Biochemist: The target is a cupredoxin domain-containing protein from Streptomyces: MPKRRDVAAATWTAWVAAVSLLAAGCLEQPAGDSAPPYAGPTAGPADRPATGTAKKDADGVQRITVTVDDRQRFFPSHIRARPGPLVITVRNTGGTPHTLTLQGRGERAGSGMDNLNGGRSDSIRLNFTRTGRYPFRCAYHAGAGMAGEILLR

The starting minibinder has 88 residues: MKKLDLSKPKAVEAISKDPVYMIILVKEKGEAYIEVHRPKDPKDPSPNAAYENLNLKVKTKEEITLEELKEFLKKHLKKEFKEVKLLN

Here is the predicted structure of the unmutated complex.
């Protein structure tokens, strides 16, 4: 493998601040018929499939925040929701660009976040009409296994 | 010779002797651009090492092949590239 480093960056930066530590739900059982593989018992919290539940706000829209980072992971990687409007806010807390691309042939396949550069956040607005499992991946890092799914019940 | 489909952004790993770059090709308003990212820590050999944006946005050929991109990068980054590899 070639060495990957050579030069200091131009000043990208900004504010990073306002961290929301999502410490919840590390033992949540996945919903649906096909649960994601359980990470082994010796794995730390970051090595388990992290599951989060979208919160339905007063306007009827379900919302959840997903982080992506330089370890090429979605956190949470598994999103529980119900059919209806869903907004996923994606925060890139690292420097490496990522996507969040819905896969398969199901509803909304191919939709998602097409490119999110480091340090940025943006939102995906979806509306699901059917229950089921809706897998997604980073189109850039699918070969590294950067993937997750939306579990609609 | 297969031209890259830029209907969605494409990521290319461009391998020089040192370092490996991540190049994002985007199409905006009918024009194609590259964004150049390189490793943040030059001594981190991991395959998932962090990258940083050089904040360069360089216009390129709208219907570019990987081989043409390789030559374009050689010219603009003044480096020899052993390989360019499409990630998506």
């Amino acid at each position: 493998m070639p060495k990957r480093r050579d030069v200091a960056a131009a000043t990208w930066t900004a504010w990073v601040a306002a961290v929301s530590l999502l410490a919840a739900g590390c033992l949540e059982q996945p919903a649906g018929d096909s649960a994601p593989p359980y990470a082994g018992p010796t794995a730390g919290p970051a090595d388990r499939p992290a599951t989060g539940t979208a919160k339905k706000d007063a306007d009827g829209v379900q919302r959840i925040t997903v982080t992506v980072d330089d370890r090429q992971r979605f956190f949470p990687s598994h999103i529980r929701a119900r059919p209806g409007p869903l907004v996923i806010t994606v925060r890139n807390t690292g420097g490496t660009p990522h996507t969040l691309t819905l896969q398969g042939r199901g509803e909304r396949a191919g939709s998602g976040m097409d490119n999110l550069n480091g340090g940025r956040s943006d939102s995906i607005r979806l509306n699901f009409t059917r229950t089921g499992r809706y897998p997604f991946r980073c189109a850039y890092h699918a070969g590294a296994g950067m993937a997750g799914e939306i579990l609609l019940r | 010779m297969k031209k890259l489909d830029l209907s969605k952004p494409k990521a290319v790993e461009a391998i020089s002797k040192d370092p490996v770059y991540m190049i994002i090709l985007v199409k905006e308003k009918g024009e194609a651009y590259i964004e150049v990212h390189r490793p943040k820590d030059p001594k981190d050999p991991s395959p998932n090492a962090a990258y940083e944006n050089l904040n360069l946005k360089v216009k390129t050929k709208e219907e570019i092949t990987l081989e043409e991109l390789k030559e374009f990068l050689k010219k603009h980054l003044k480096k020899e590239f052993k390989e360019v590899k499409l990630l998506n």

Where do they meet?

Structural biologist: Mostly on target loops. Binder A11, M22, I24 and H37 cover a hydrophobic patch formed by target P97 and Y140. Around it, binder K8 forms a salt bridge with target D114, binder E35 hydrogen-bonds to target N117, and binder Y51 makes a backbone hydrogen bond to target T96. All structures and binding effects here are predictions, and experiments could disagree.

Biochemist: Take K to D at binder position 40, with N to L at 55.

Structural biologist: Both sit in loops, K40 without a lasting contact and N55 grazing target T11 and W12. Computed binding goes down sharply. No reliable pose emerges, and neither swap can be singled out.

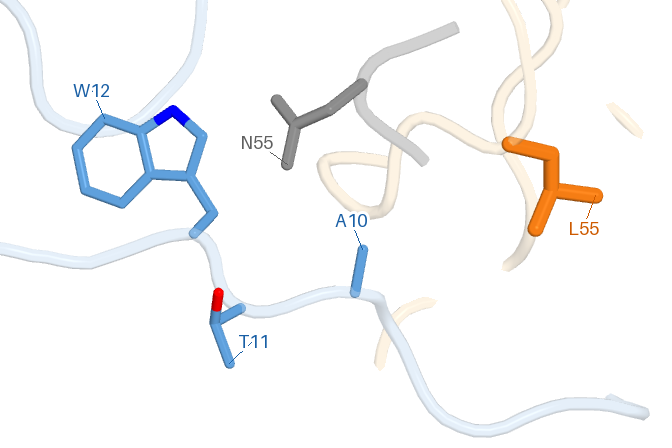
N to L at position 55, with the old side chain gray, the new one orange, and target A10, T11 and W12 blue. The close-ups each come from a single predicted structure, whose polar contacts are dashed; the text follows the consensus of the predictions, so the two can differ.

Biochemist: Y to W at position 51, with L to F at 54?

Structural biologist: Strand residue Y51 rests against target T96, while loop residue L54 has no regular partner. Computed binding goes far down, leaving the placement uncertain. The bulkier tryptophan might disturb the backbone hydrogen bond.

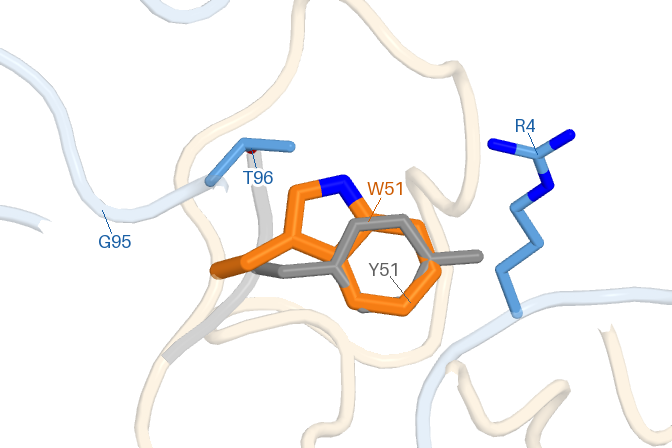
Y to W at position 51, with target G95 and T96.

Biochemist: A to S at position 49, and A to L at 50?

Structural biologist: In this loop, A49 brushes target T96 and A50 lies against target D70. Computed binding goes down, with no dependable pose. Leucine may be awkward beside a carboxylate, though serine could contribute.

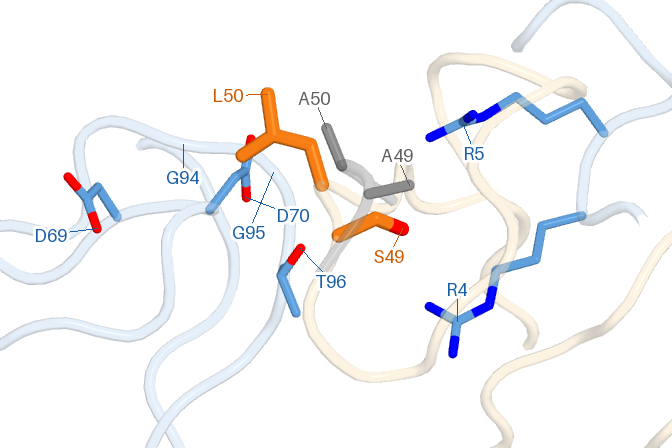
A to S at position 49 and A to L at 50, with target D70 and T96.

Biochemist: What about V to T at position 20 alone?

Structural biologist: V20 is on a strand, without consistent target contact. Computed binding goes down steeply, and the mutant has no clear placement. The contacts don't explain it.

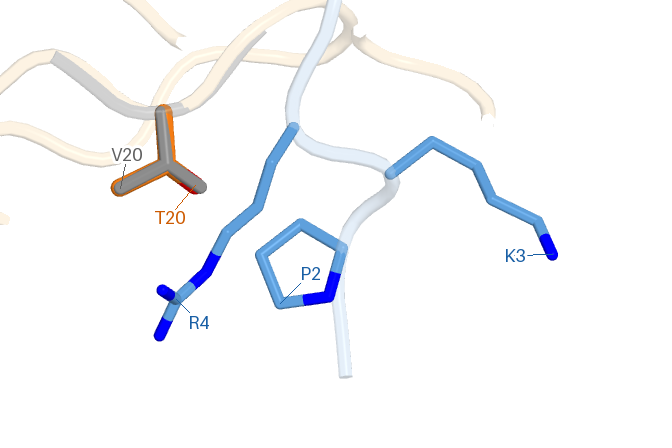
V to T at position 20, with target P2, K3 and R4.

Biochemist: H to Y at position 37, P to E at 39, K to V at 43 and N to W at 88?

Structural biologist: H37 touches target P97, and terminal N88 touches target A139 and Y140; the others lack stable contacts. Computed binding goes down heavily. The pose is unresolved, but larger rings might crowd the patch.

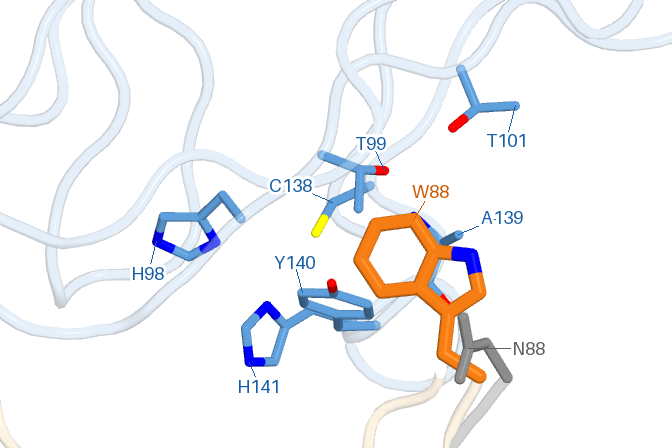
N to W at position 88, with target A139, Y140 and H141.

Biochemist: And H to L at position 37 by itself?

Structural biologist: That replaces the ring lying on target P97. Computed binding goes far down, without a trustworthy pose. Proline often stacks against flat rings, which leucine cannot offer, so shape may matter here.

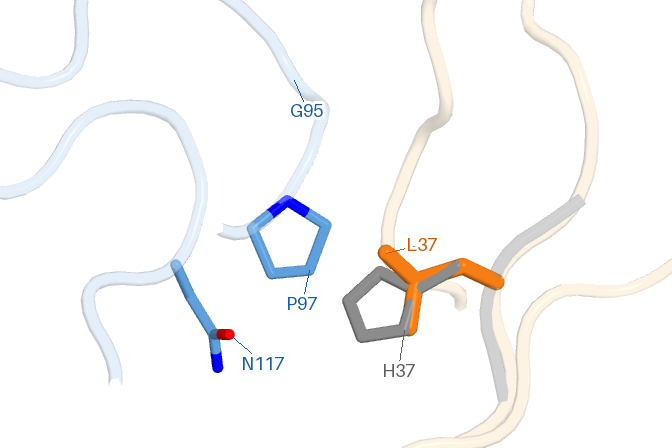
H to L at position 37, with target G95, P97 and N117.

Biochemist: D to Y at position 18?

Structural biologist: D18 is a loop residue with no lasting target contact. Computed binding goes up greatly, making this the running best. Y18 has no regular partner either, but the binder shifts: its Y51 gains a backbone hydrogen bond to target D70 and packing against target G95. The benefit seems indirect.

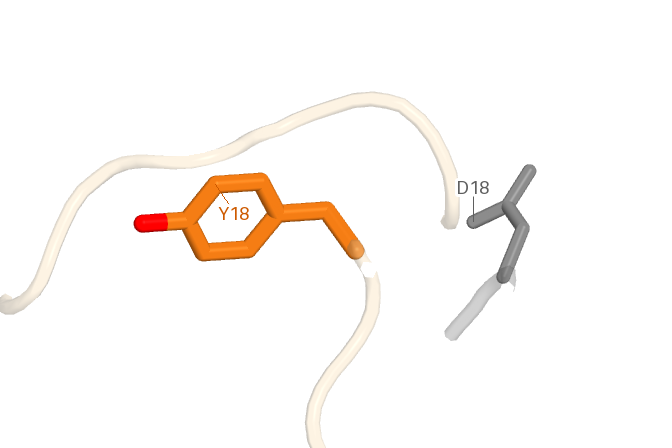
D to Y at position 18, with no target residue near enough to draw.

Biochemist: A to F at position 50, E to K at 52, L to D at 56 and K to S at 85?

Structural biologist: A50 now just grazes target D70, and the other three, on strands, lack persistent contacts. Computed binding goes down sharply, with no convincing pose. Phenylalanine might crowd the loop, or aspartate might destabilize its strand.

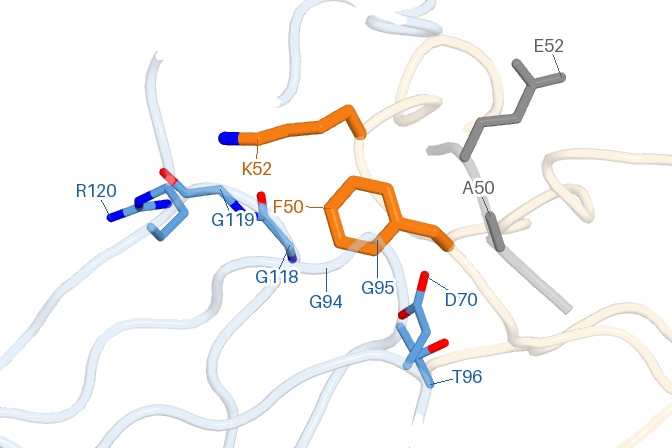
A to F at position 50 and E to K at 52, with target D70, T96 and R120.

Biochemist: L to Y at position 87?

Structural biologist: In the running best, this loop leucine leans on target Y140. The swap sends computed binding far down and leaves the pose uncertain. Tyrosine may be too bulky there.

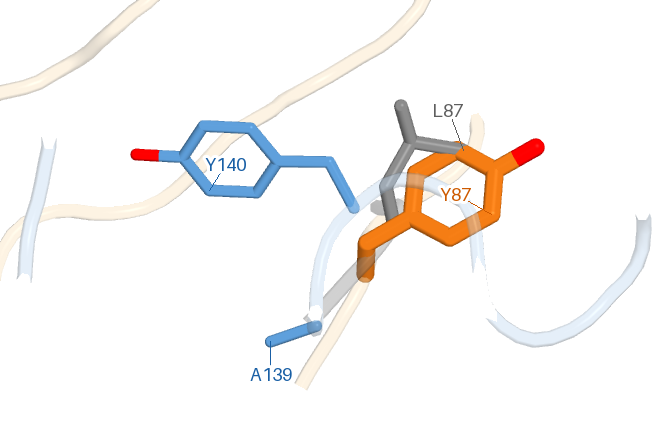
L to Y at position 87, with target A139 and Y140.

Biochemist: V to T at position 20, H to F at 37, P to S at 47 and L to I at 56?

Structural biologist: H37 meets target P97, and loop residue P47 makes a backbone hydrogen bond to target Q72; the others have no firm contacts. Computed binding goes up, and all four swaps join the running best.

F37 stays on target P97, while S47 only skims target Q72. In the shifted pose, binder K40 forms a salt bridge with target D70, and binder A50 settles against that aspartate. Binder Y51 trades target D70 and G95 for its original hydrogen bond to target T96. Phenylalanine plausibly suits proline as a flat, nonpolar partner, but no swap is isolated. Notably, T20 is tolerated here despite its earlier cost alone.

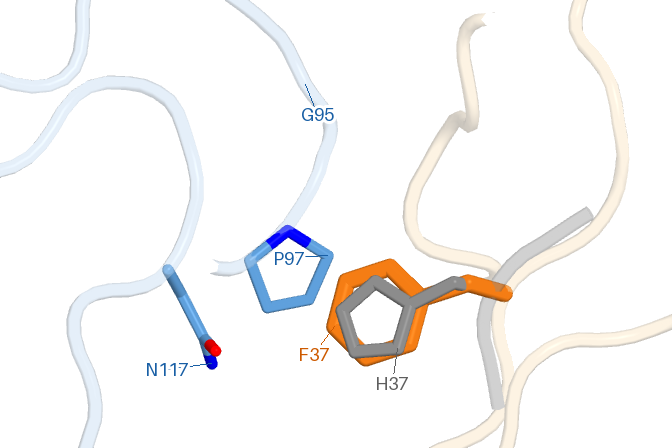
H to F at position 37, with target G95, P97 and N117.

Biochemist: How about L to F at position 87?

Structural biologist: L87 still rests on target Y140. Computed binding goes down steeply, with no reliable placement. Since both aromatic replacements fare badly, ring size or shape is a likelier problem than tyrosine's hydroxyl.

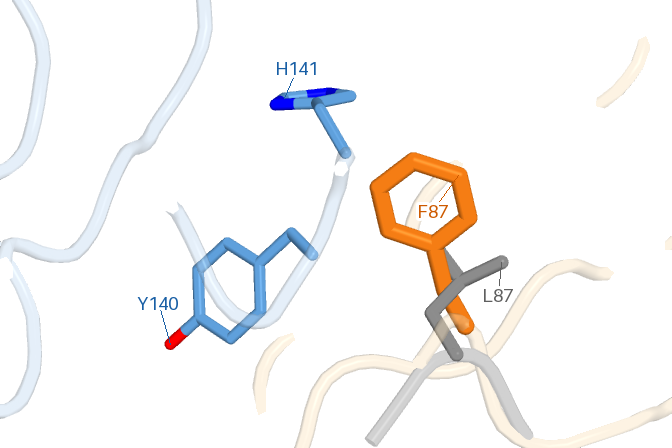
L to F at position 87, with target Y140 and H141.

Biochemist: Y to W at position 33?

Structural biologist: Y33 is a strand residue with no sustained target contact. Computed binding goes far down. W33 gains no partner, but the binder moves and its K8 loses the salt bridge to target D114, which may account for some of the drop.

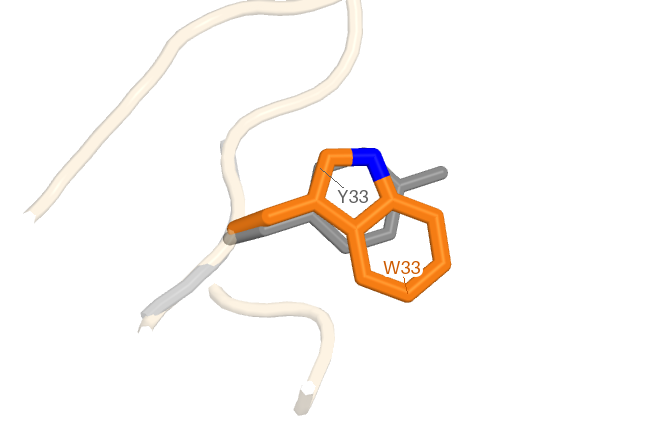
Y to W at position 33, with no target residue within drawing range.

Biochemist: E to R at position 13, with Y to D at 18?

Structural biologist: Neither E13, on the first strand, nor Y18 holds a target contact. Computed binding goes up, and this mutant becomes the running best. The new residues lack contacts too, but a shift gives binder N48 and A49 backbone hydrogen bonds to target Q72, which may anchor their loop. Position 18 is back to aspartate, so tyrosine appears dispensable in this setting.

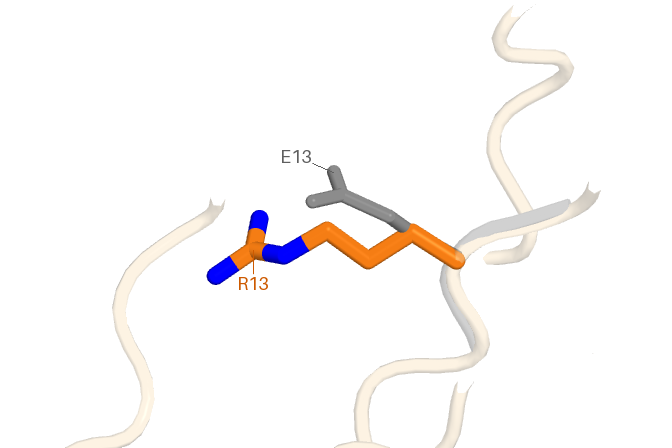
E to R at position 13, with no target residue close enough to show.

Biochemist: N to K at position 48, A to K at 50, N to F at 55 and T to Y at 60?

Structural biologist: All are in loops. N48 bonds to target Q72, A50 touches target D70, N55 grazes target W15, and T60 has no fixed partner. Down goes computed binding, by a wide margin, with the pose unresolved. Lysine could in principle pair with the aspartate, but long side chains may disrupt this loop.

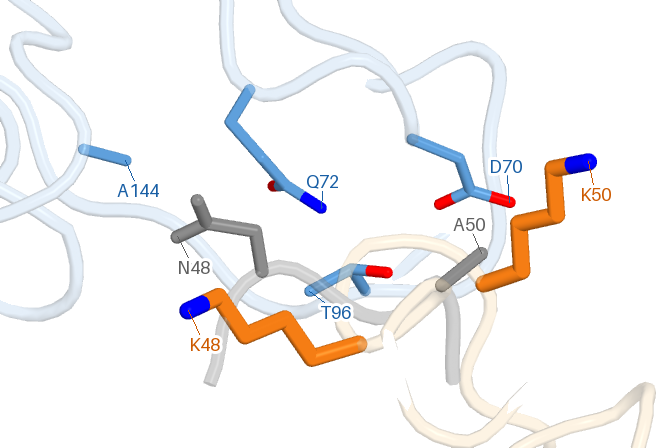
N to K at position 48 and A to K at 50, with target D70 and Q72.

Biochemist: M to Q at position 22, I to M at 24, A to N at 50 and K to Y at 57?

Structural biologist: Strand residues M22 and I24 both cover target P97 and Y140, A50 meets target D70, and K57 lacks a regular contact. Computed binding goes down heavily, with no credible pose. Polar glutamine and flexible methionine probably cover the hydrophobic patch less well, though the other swaps could matter.

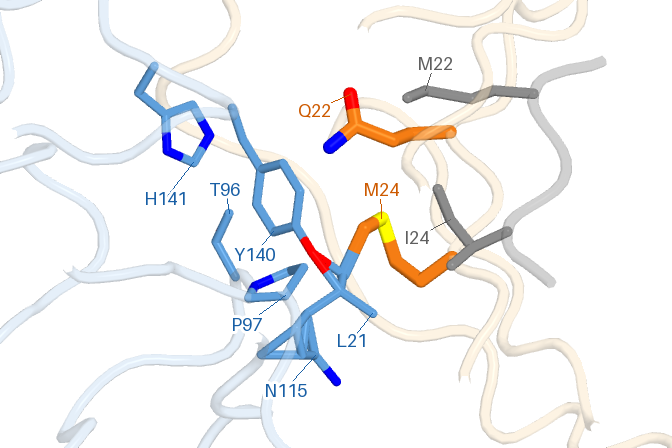
M to Q at position 22 and I to M at 24, with target P97 and Y140.

Biochemist: A to P at position 50, with K to R at 57?

Structural biologist: Of these, only A50 consistently touches the target, at D70. Computed binding stays about level, so the running best stands. The pose differs, yet P50 keeps that contact and R57 gains none. Compact proline may fit much as alanine does.

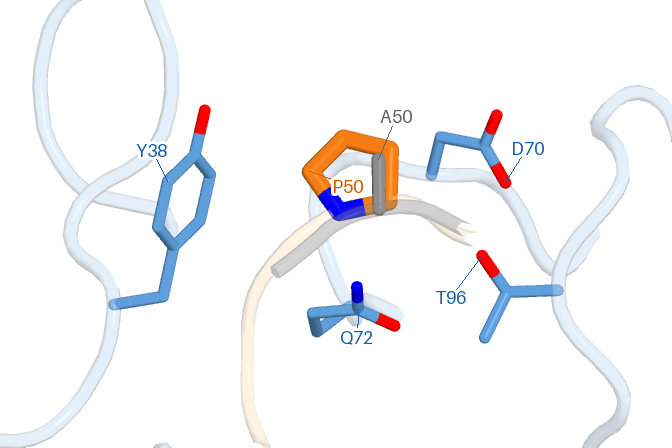
A to P at position 50, with target D70, Q72 and T96.

Biochemist: E to N at position 35, K to R at 57, L to F at 77 and N to Q at 88?

Structural biologist: E35 bonds to target N117, and N88 lies against target A139 and Y140. K57 and helix residue L77 have no lasting contacts. Computed binding goes down sharply, and the placement is uncertain. The shorter asparagine might not reach target N117, among other possible causes.

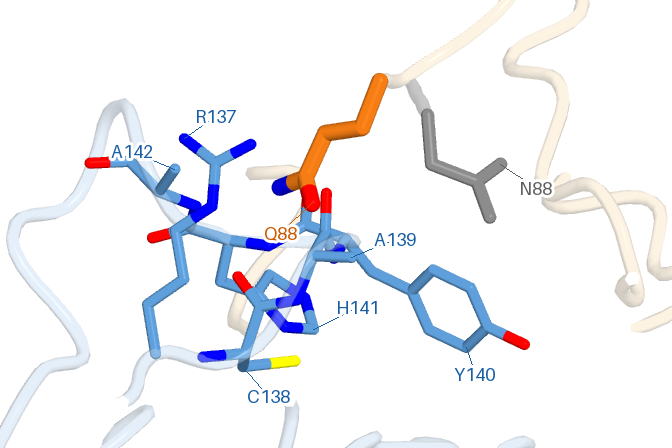
N to Q at position 88, with target A139, Y140 and H141.

Biochemist: Which design comes out best overall?

Structural biologist: The one carrying R13, T20, F37, S47 and I56. Its interface is confidently modelled, and computed binding goes far up from the start: MKKLDLSKPKAVRAISKDPTYMIILVKEKGEAYIEVFRPKDPKDPSSNAAYENLNIKVKTKEEITLEELKEFLKKHLKKEFKEVKLLN

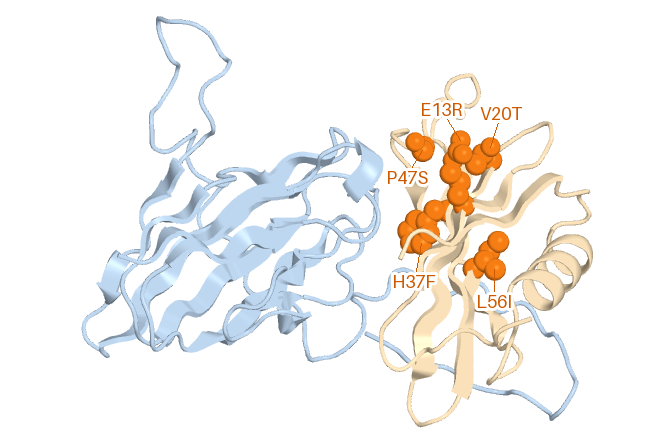
The final complex, with the target pale blue, the binder pale orange and side chains changed from the start as orange spheres.

Biochemist: So what does this target want from a binder?

Structural biologist: The predictions favor nonpolar cover for target P97 and Y140, from binder A11, M22 and I24, a flat ring at 37 and leucine at 87, with N88 alongside. Around that, they favor lysines at binder positions 8 and 40 facing target D114 and D70, and glutamate at 35 for target N117. They also favor a compact residue at binder position 50, amid backbone hydrogen bonds to target Q72 and T96.

They disfavor aromatics at binder position 87, leucine at 37 and tryptophan at 33, and, less certainly, bulk at 50 or polarity at 22. Even positions without target contacts can shift the modelled pose, and their effects can depend on the surrounding sequence.